# Editing a nanobody against a cation transport ATPase

The target is a cation transport ATPase from Alphaproteobacteria, possibly a single domain of it.

Target sequence: MSTTENLWRFARQTRIAHHIPGRVRLKLDGQAEGAAAEVRNFIDAASRAAGIRSINVNPLARSCVVEYDPAQIAPSAWQDIVDGTRSPHAERLLQALAGT

Starting nanobody, numbered sequentially: QVQLVETGGGLVQPGGSLRLSCTASGFTVDEYFMNWVRQAPGKGLEWLSLIYGVRPIKSYADSVKGRFTISRDNAKNTLYLQMNSLQPDDTAVYFCARNDASNVFIPLGGLGHWGQGTQVTVSS

The predicted pose of the binder on its target:
Amino acid sequence: MSTTENLWRFARQTRIAHHIPGRVRLKLDGQAEGAAAEVRNFIDAASRAAGIRSINVNPLARSCVVEYDPAQIAPSAWQDIVDGTRSPHAERLLQALAGT
Amino acid sequence: QVQLVETGGGLVQPGGSLRLSCTASGFTVDEYFMNWVRQAPGKGLEWLSLIYGVRPIKSYADSVKGRFTISRDNAKNTLYLQMNSLQPDDTAVYFCARNDASNVFIPLGGLGHWGQGTQVTVSS
Repeated sequence: MSTTENLWRFARQTRIAHHIPGRVRLKLDGQAEGAAAEVRNFIDAASRAAGIRSINVNPLARSCVVEYDPAQIAPSAWQDIVDGTRSPHAERLLQALAGT
Repeated sequence: QVQLVETGGGLVQPGGSLRLSCTASGFTVDEYFMNWVRQAPGKGLEWLSLIYGVRPIKSYADSVKGRFTISRDNAKNTLYLQMNSLQPDDTAVYFCARNDASNVFIPLGGLGHWGQGTQVTVSS
């Protein structure tokens, strides 16, 4: 299973709780308890990815806030990845998370 | 054997500062999500902050953001919490804890190893 495929699997276990261009709150579905490596991989990837400025994690709310540059990451890409829509913007976001 | 030992608690006046330490043995602190959690008298556990990885990644609860700073010295295998602008509501037992599940989104039950705690009392 490729790094990109693992990120798709993780993203479909999240939803957008709040989003404005440049700042998105992702909330993890309560059923993702067995996805420890995927959660860690996402947090590591997001902290390194081009176009992501910061990530702030709230374990009790099971959420994180990602601040990003909308000139580098299209805001629509976030909704696409949580929906499983493989748009060009979503693929570019996942490539940035995978470190390509 | 995994052990965590907190030190640095005490009595401080409102507006004061304290630095808590948590010395770990049996594992390397940069390999796990390490957390600070507190419990005020008669209250439940409140997650405060975490640190993870070599960069590191740091996060804070809204209640302490801007006043508390988590840090780590990997050579000493020690975690710190710098607490500034302390108020009476910060009175609690403070714990460091290791996330054994490696999933940061698991509730506090995923914190499988805890220190004994150190008392912080903020009182005039």

All structures and outcomes here are computed predictions that no measurement has verified.

Trial 1. N103Y replaces a CDR3 asparagine that hydrogen-bonds to the target's E33 backbone and rests against its A36 and V39. The variant is predicted to bind less tightly than the starting nanobody, which remains the working design. No reliable bound arrangement emerges, perhaps because the ring is too bulky for this spot or loses the backbone bond.

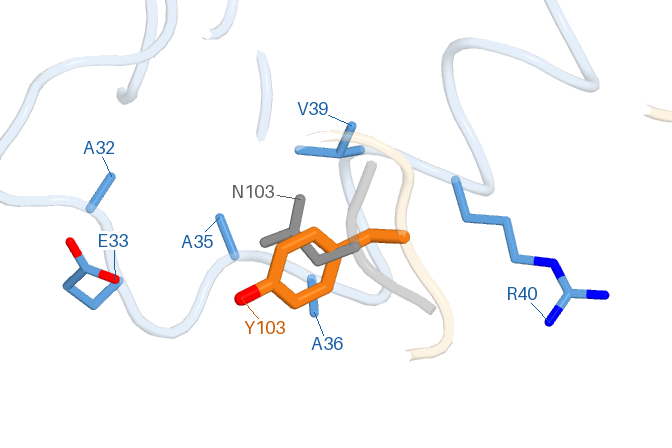
N103Y near target E33, A36 and V39, with the old side chain gray, the new one orange and target residues blue. The close-ups each come from a single predicted structure, whose polar contacts are dashed; the text goes by what most predictions agree on, which may be fewer bonds.

Trial 2. P107L changes a CDR3 proline with no lasting target contact. Predicted affinity rises, and the edit is kept. Leucine reaches target P59 and L60, probably burying more of this hydrophobic loop. Other contacts shift too: binder R55 gains a hydrogen bond to the target's R53 backbone, while binder S59 loses one to target N56.

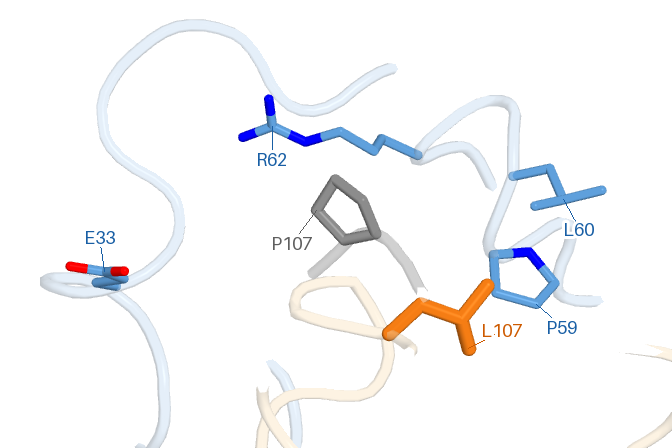
P107L beside target E33, P59, L60 and R62.

Trial 3. A101S/L108F alters a CDR3 alanine that grazes target A36 and a leucine with no stable contact. The computed call is better, so both edits carry forward. Neither new side chain holds onto the target, although the binder's E31 backbone gains a hydrogen bond to target R40. The benefit may be indirect and cannot be assigned to either edit.

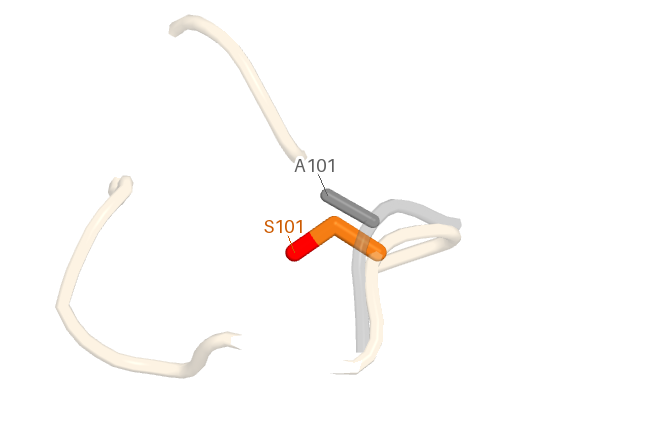
A101S, with no target residue close enough to draw.

Trial 4. L107W puts tryptophan in place of the leucine lying against target P59 and L60. Versus the working design, the variant is predicted to bind far more weakly, and leucine stays. The complex cannot be placed with confidence. Of the three residues tried here, leucine seems best sized to reach the loop without crowding it.

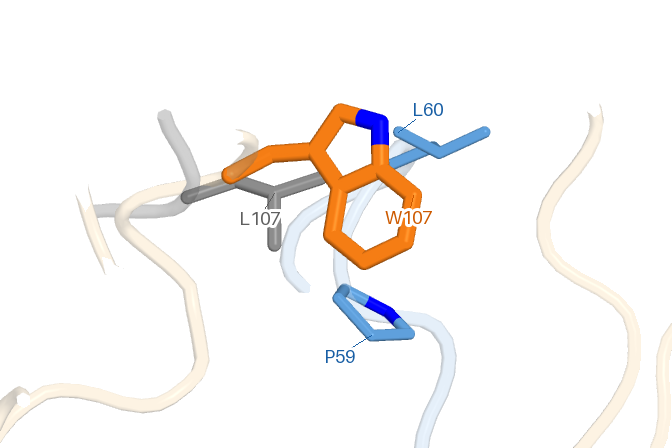
L107W beside target P59 and L60.

Trial 5. S102Y/N103Y/V104L enlarges three CDR3 neighbors. S102 touches target A36 and R40, N103 now hydrogen-bonds to the target's A32 backbone, and V104 meets target V57. Predicted binding heads sharply downward, and the set is dropped. With no dependable structure, crowding against the target's helix is plausible, but no single edit can be blamed.

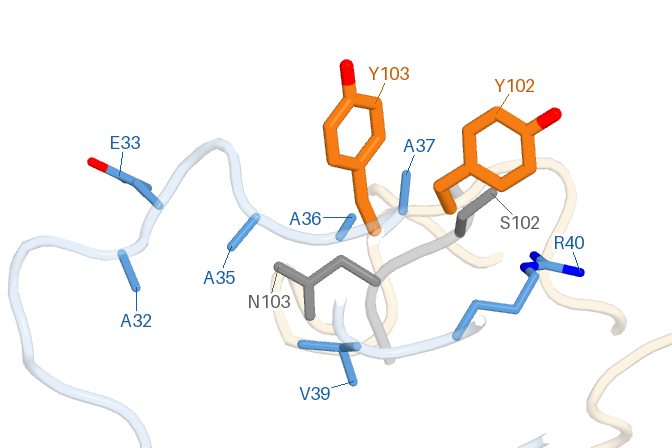
S102Y and N103Y near target A32, A36, V39 and R40.

Trial 6. N103I/I106M replaces the same backbone-bonding asparagine and a CDR3 isoleucine that leans on target E33. Binding is expected to deteriorate greatly, so neither edit stays. The new contacts are uncertain. Isoleucine's side chain cannot hydrogen-bond as asparagine's does, which may matter, though the methionine could also contribute.

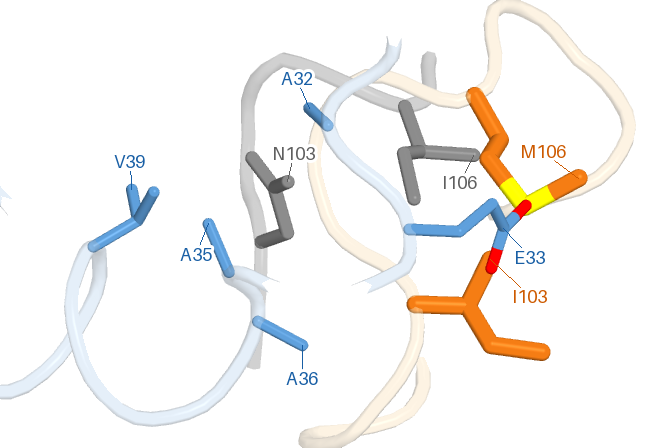
N103I/I106M laid onto the earlier design's pose, near target A32, E33, A36 and V39.

Trial 7. N99L/L111F changes two CDR3 residues without consistent target contacts. The modelled complex binds less tightly than the working design, and the pair is discarded. Neither replacement engages the target, but binder S102 loses touch with target A36, and binder N103 with target V39. The edits may disturb how the loop sits.

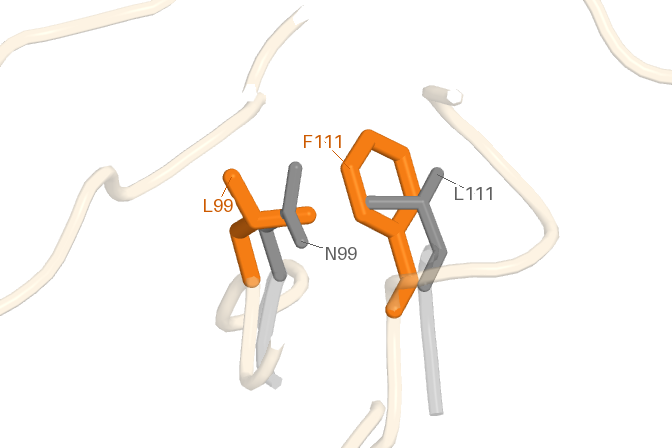
N99L/L111F, with no target residue near enough to show.

Trial 8. I57Y swaps a CDR2 isoleucine that sits against I55, on a target strand. Predicted affinity falls steeply, and isoleucine is retained. No trustworthy arrangement is found, so it is only an inference that the long, polar-tipped ring overfills this hydrophobic site.

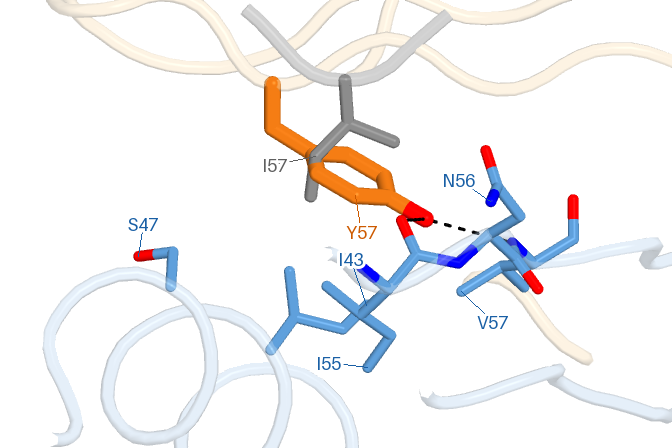
I57Y near target I43, S47, I55, N56 and V57.

Trial 9. S102G removes the side chain of a serine that contacts target A36 and R40 and shares a backbone hydrogen bond with the latter. The prediction comes out better, and glycine joins the working design. It only brushes target A36, V39 and R40, while binder E31 and Y52 lose hydrogen bonds to that arginine. These contacts do not explain the gain; glycine's backbone freedom might relax the loop.

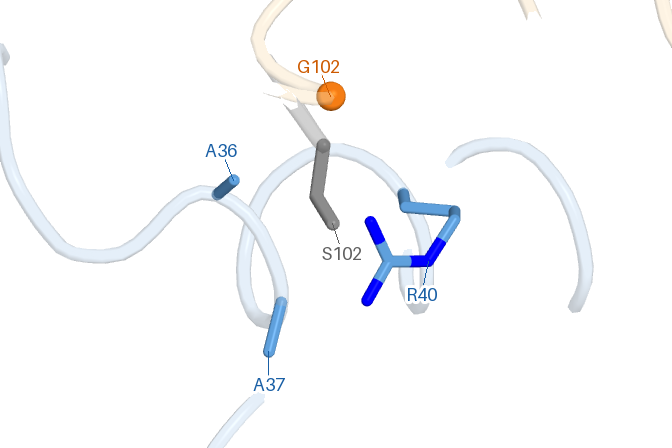
S102G beside target A36, A37 and R40.

Trial 10. I57V trims one carbon from the isoleucine touching target I55. Against the working design, the variant is computed to bind more weakly and is set aside. Valine meets target I43 instead, and binder R55 ends up near the similarly charged target R48. Given the tyrosine result, isoleucine seems to balance reach and bulk.

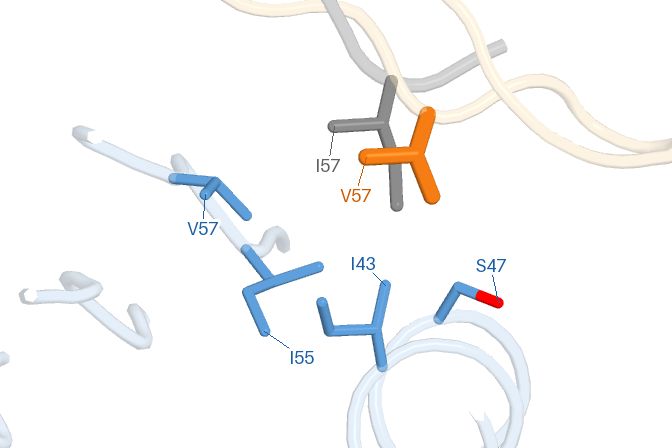
I57V among target I43, S47, I55 and V57.

Trial 11. R55H/G102H replaces a CDR2 arginine, currently hydrogen-bonded to the target's S47 backbone, and the glycine skimming the target's helix. Predicted binding shows no clear movement, so the working design stands. H55 keeps the backbone bond and touches target R48, while H102 hydrogen-bonds to target R40. The added contacts may be worth little, or the edits may offset each other.

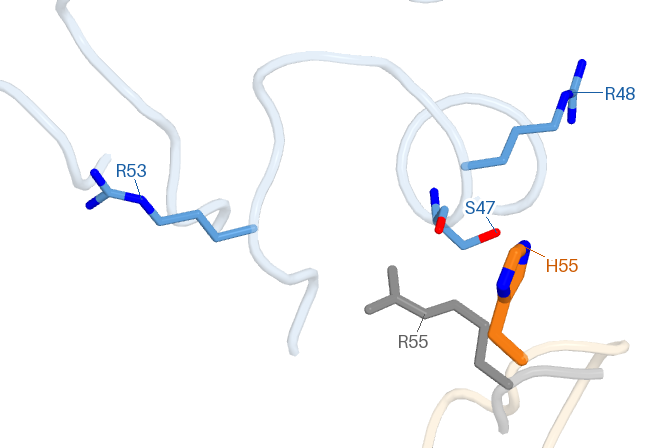
R55H near target S47, R48 and R53.

Trial 12. V29I/I106L/G109P changes a CDR1 valine and a CDR3 glycine, neither in steady contact, plus the isoleucine against target E33. Binding is expected to improve, and all three are adopted. L106 still meets target E33, while I29 and P109 make no lasting contact, leaving the gain unexplained by the interface. Proline might stiffen CDR3 usefully, but its effect is not isolated.

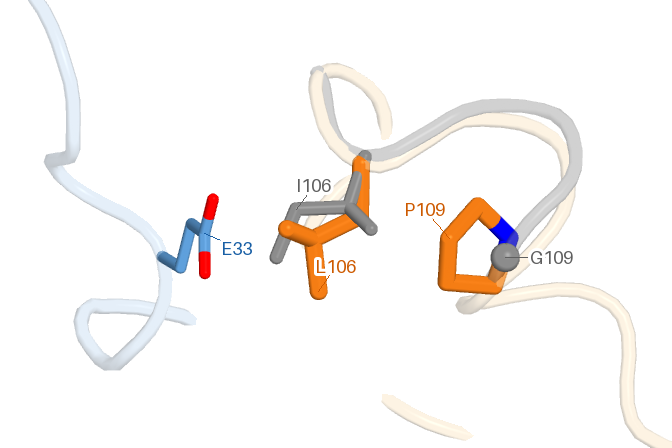
I106L and G109P with target E33.

Trial 13. R55T/N103M replaces two hydrogen-bonding side chains: R55 now bonds to the backbone of target R53, and N103 to that of target A32. The variant is predicted to bind much less tightly and is rejected. Both bonds disappear, with threonine just grazing target S47 and methionine touching only target A36. This trial alone cannot say which loss matters.

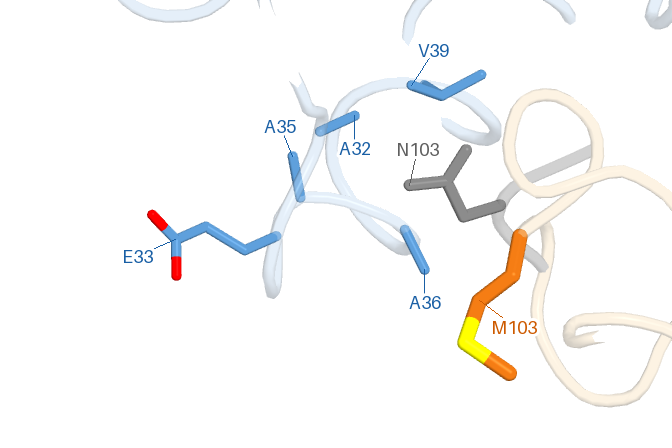
N103M near target A32, E33, A36 and V39.

Trial 14. R55K/I57V/G102S changes that arginine, the isoleucine on target I55 and the glycine beside the target's helix. Computed affinity falls, and none is kept. Lysine bonds to the target's S47 backbone, valine makes only glancing contacts, and serine rests on target R40. Valine and serine each fared worse in earlier single-edit comparisons, so they plausibly contribute.

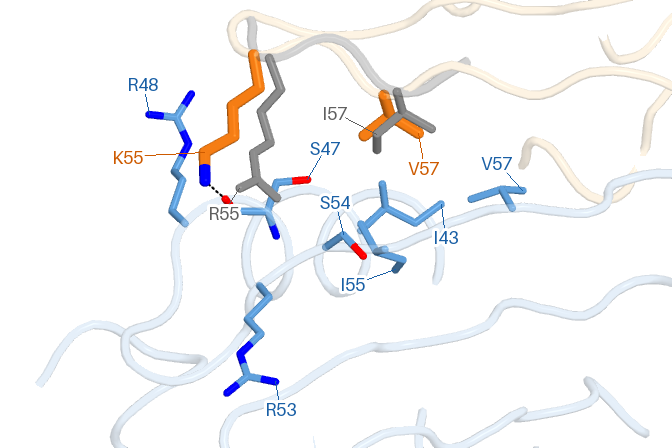
R55K and I57V near target I43, S47, R53 and I55.

Trial 15. L106F puts an aromatic ring where leucine meets target E33. The predicted call is no real difference, so leucine remains. Phenylalanine spreads across target L28, G30, A32, E33 and R62, while binder Y52 loses contact with target R40. This largely polar patch may have room for a ring without rewarding it.

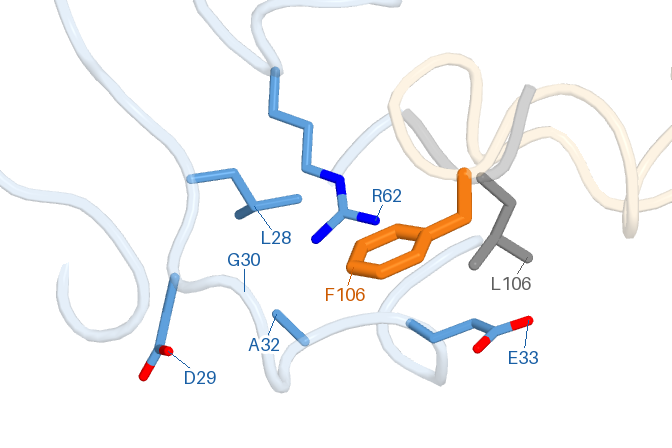
L106F beside target L28, G30, A32, E33 and R62.

Trial 16. F105W enlarges a CDR3 ring nestled among target L28, V39, V57, P59, R62 and S63. The variant is modelled as binding more weakly than the working design, which keeps phenylalanine. Tryptophan reaches target F10 and C64 and hydrogen-bonds to the backbone of target N58 and S63, but leaves target V57. The smaller ring probably fits this pocket with less strain.

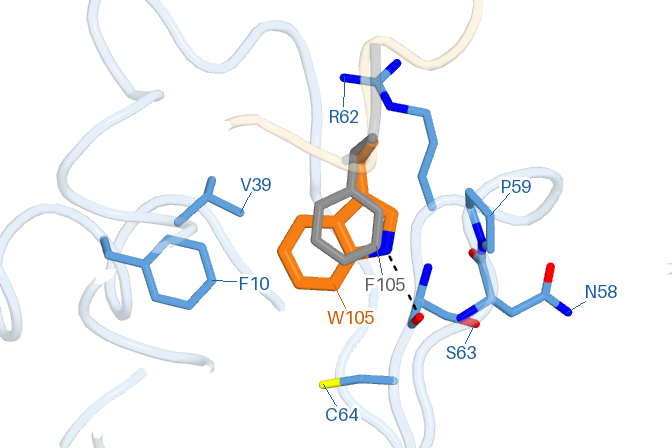
F105W among target F10, V39, N58, P59, S63 and C64.

Trial 17. R55T alone shortens the arginine that lies against target S47 and bonds to the target's R53 backbone. Predicted binding stays roughly level, and the working design is unchanged. Threonine makes only faint contact with target S47, so the arginine's bond seems dispensable. That points to N103M as the main cause of the large loss in trial 13.

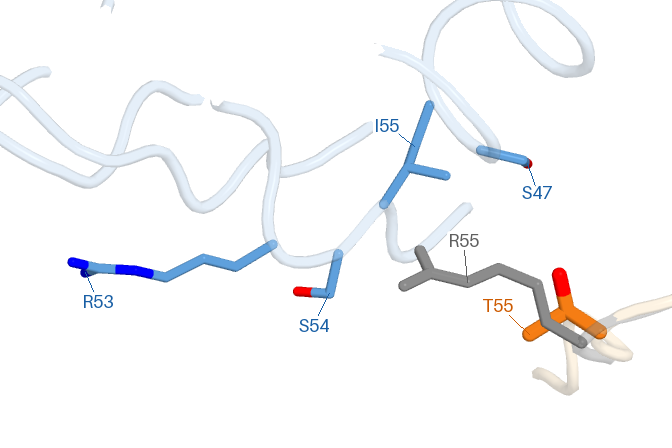
R55T near target S47, R53, S54 and I55.

The best design overall is V29I/A101S/S102G/I106L/P107L/L108F/G109P, reached in trial 12. It is predicted to bind far better than the start, with moderate confidence in its interface.

Final sequence: QVQLVETGGGLVQPGGSLRLSCTASGFTIDEYFMNWVRQAPGKGLEWLSLIYGVRPIKSYADSVKGRFTISRDNAKNTLYLQMNSLQPDDTAVYFCARNDSGNVFLLFPGLGHWGQGTQVTVSS

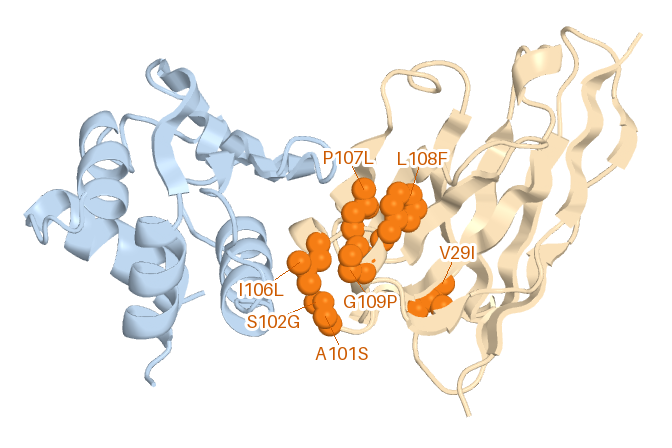
The final complex, with the target pale blue, the binder pale orange and side chains that differ from the start as orange spheres.

For this target, the predictions favor closely fitted hydrophobic side chains: phenylalanine at binder position 105 among target L28, V39 and V57, leucine at 107 on target P59 and L60, and isoleucine at 57 against target I55. They also favor asparagine at 103, bonded to the target's backbone, with glycine rather than serine at 102. Binder F33, W47, L50, Y52 and S59 complete the modelled interface but are untested, while positions 55 and 106 tolerate some variety.

The predictions argue against tryptophan at 105 or 107, tyrosine or valine at 57, and replacing N103, since every variant lacking it fares worse. A larger side chain that touches more of this target does not necessarily improve predicted binding.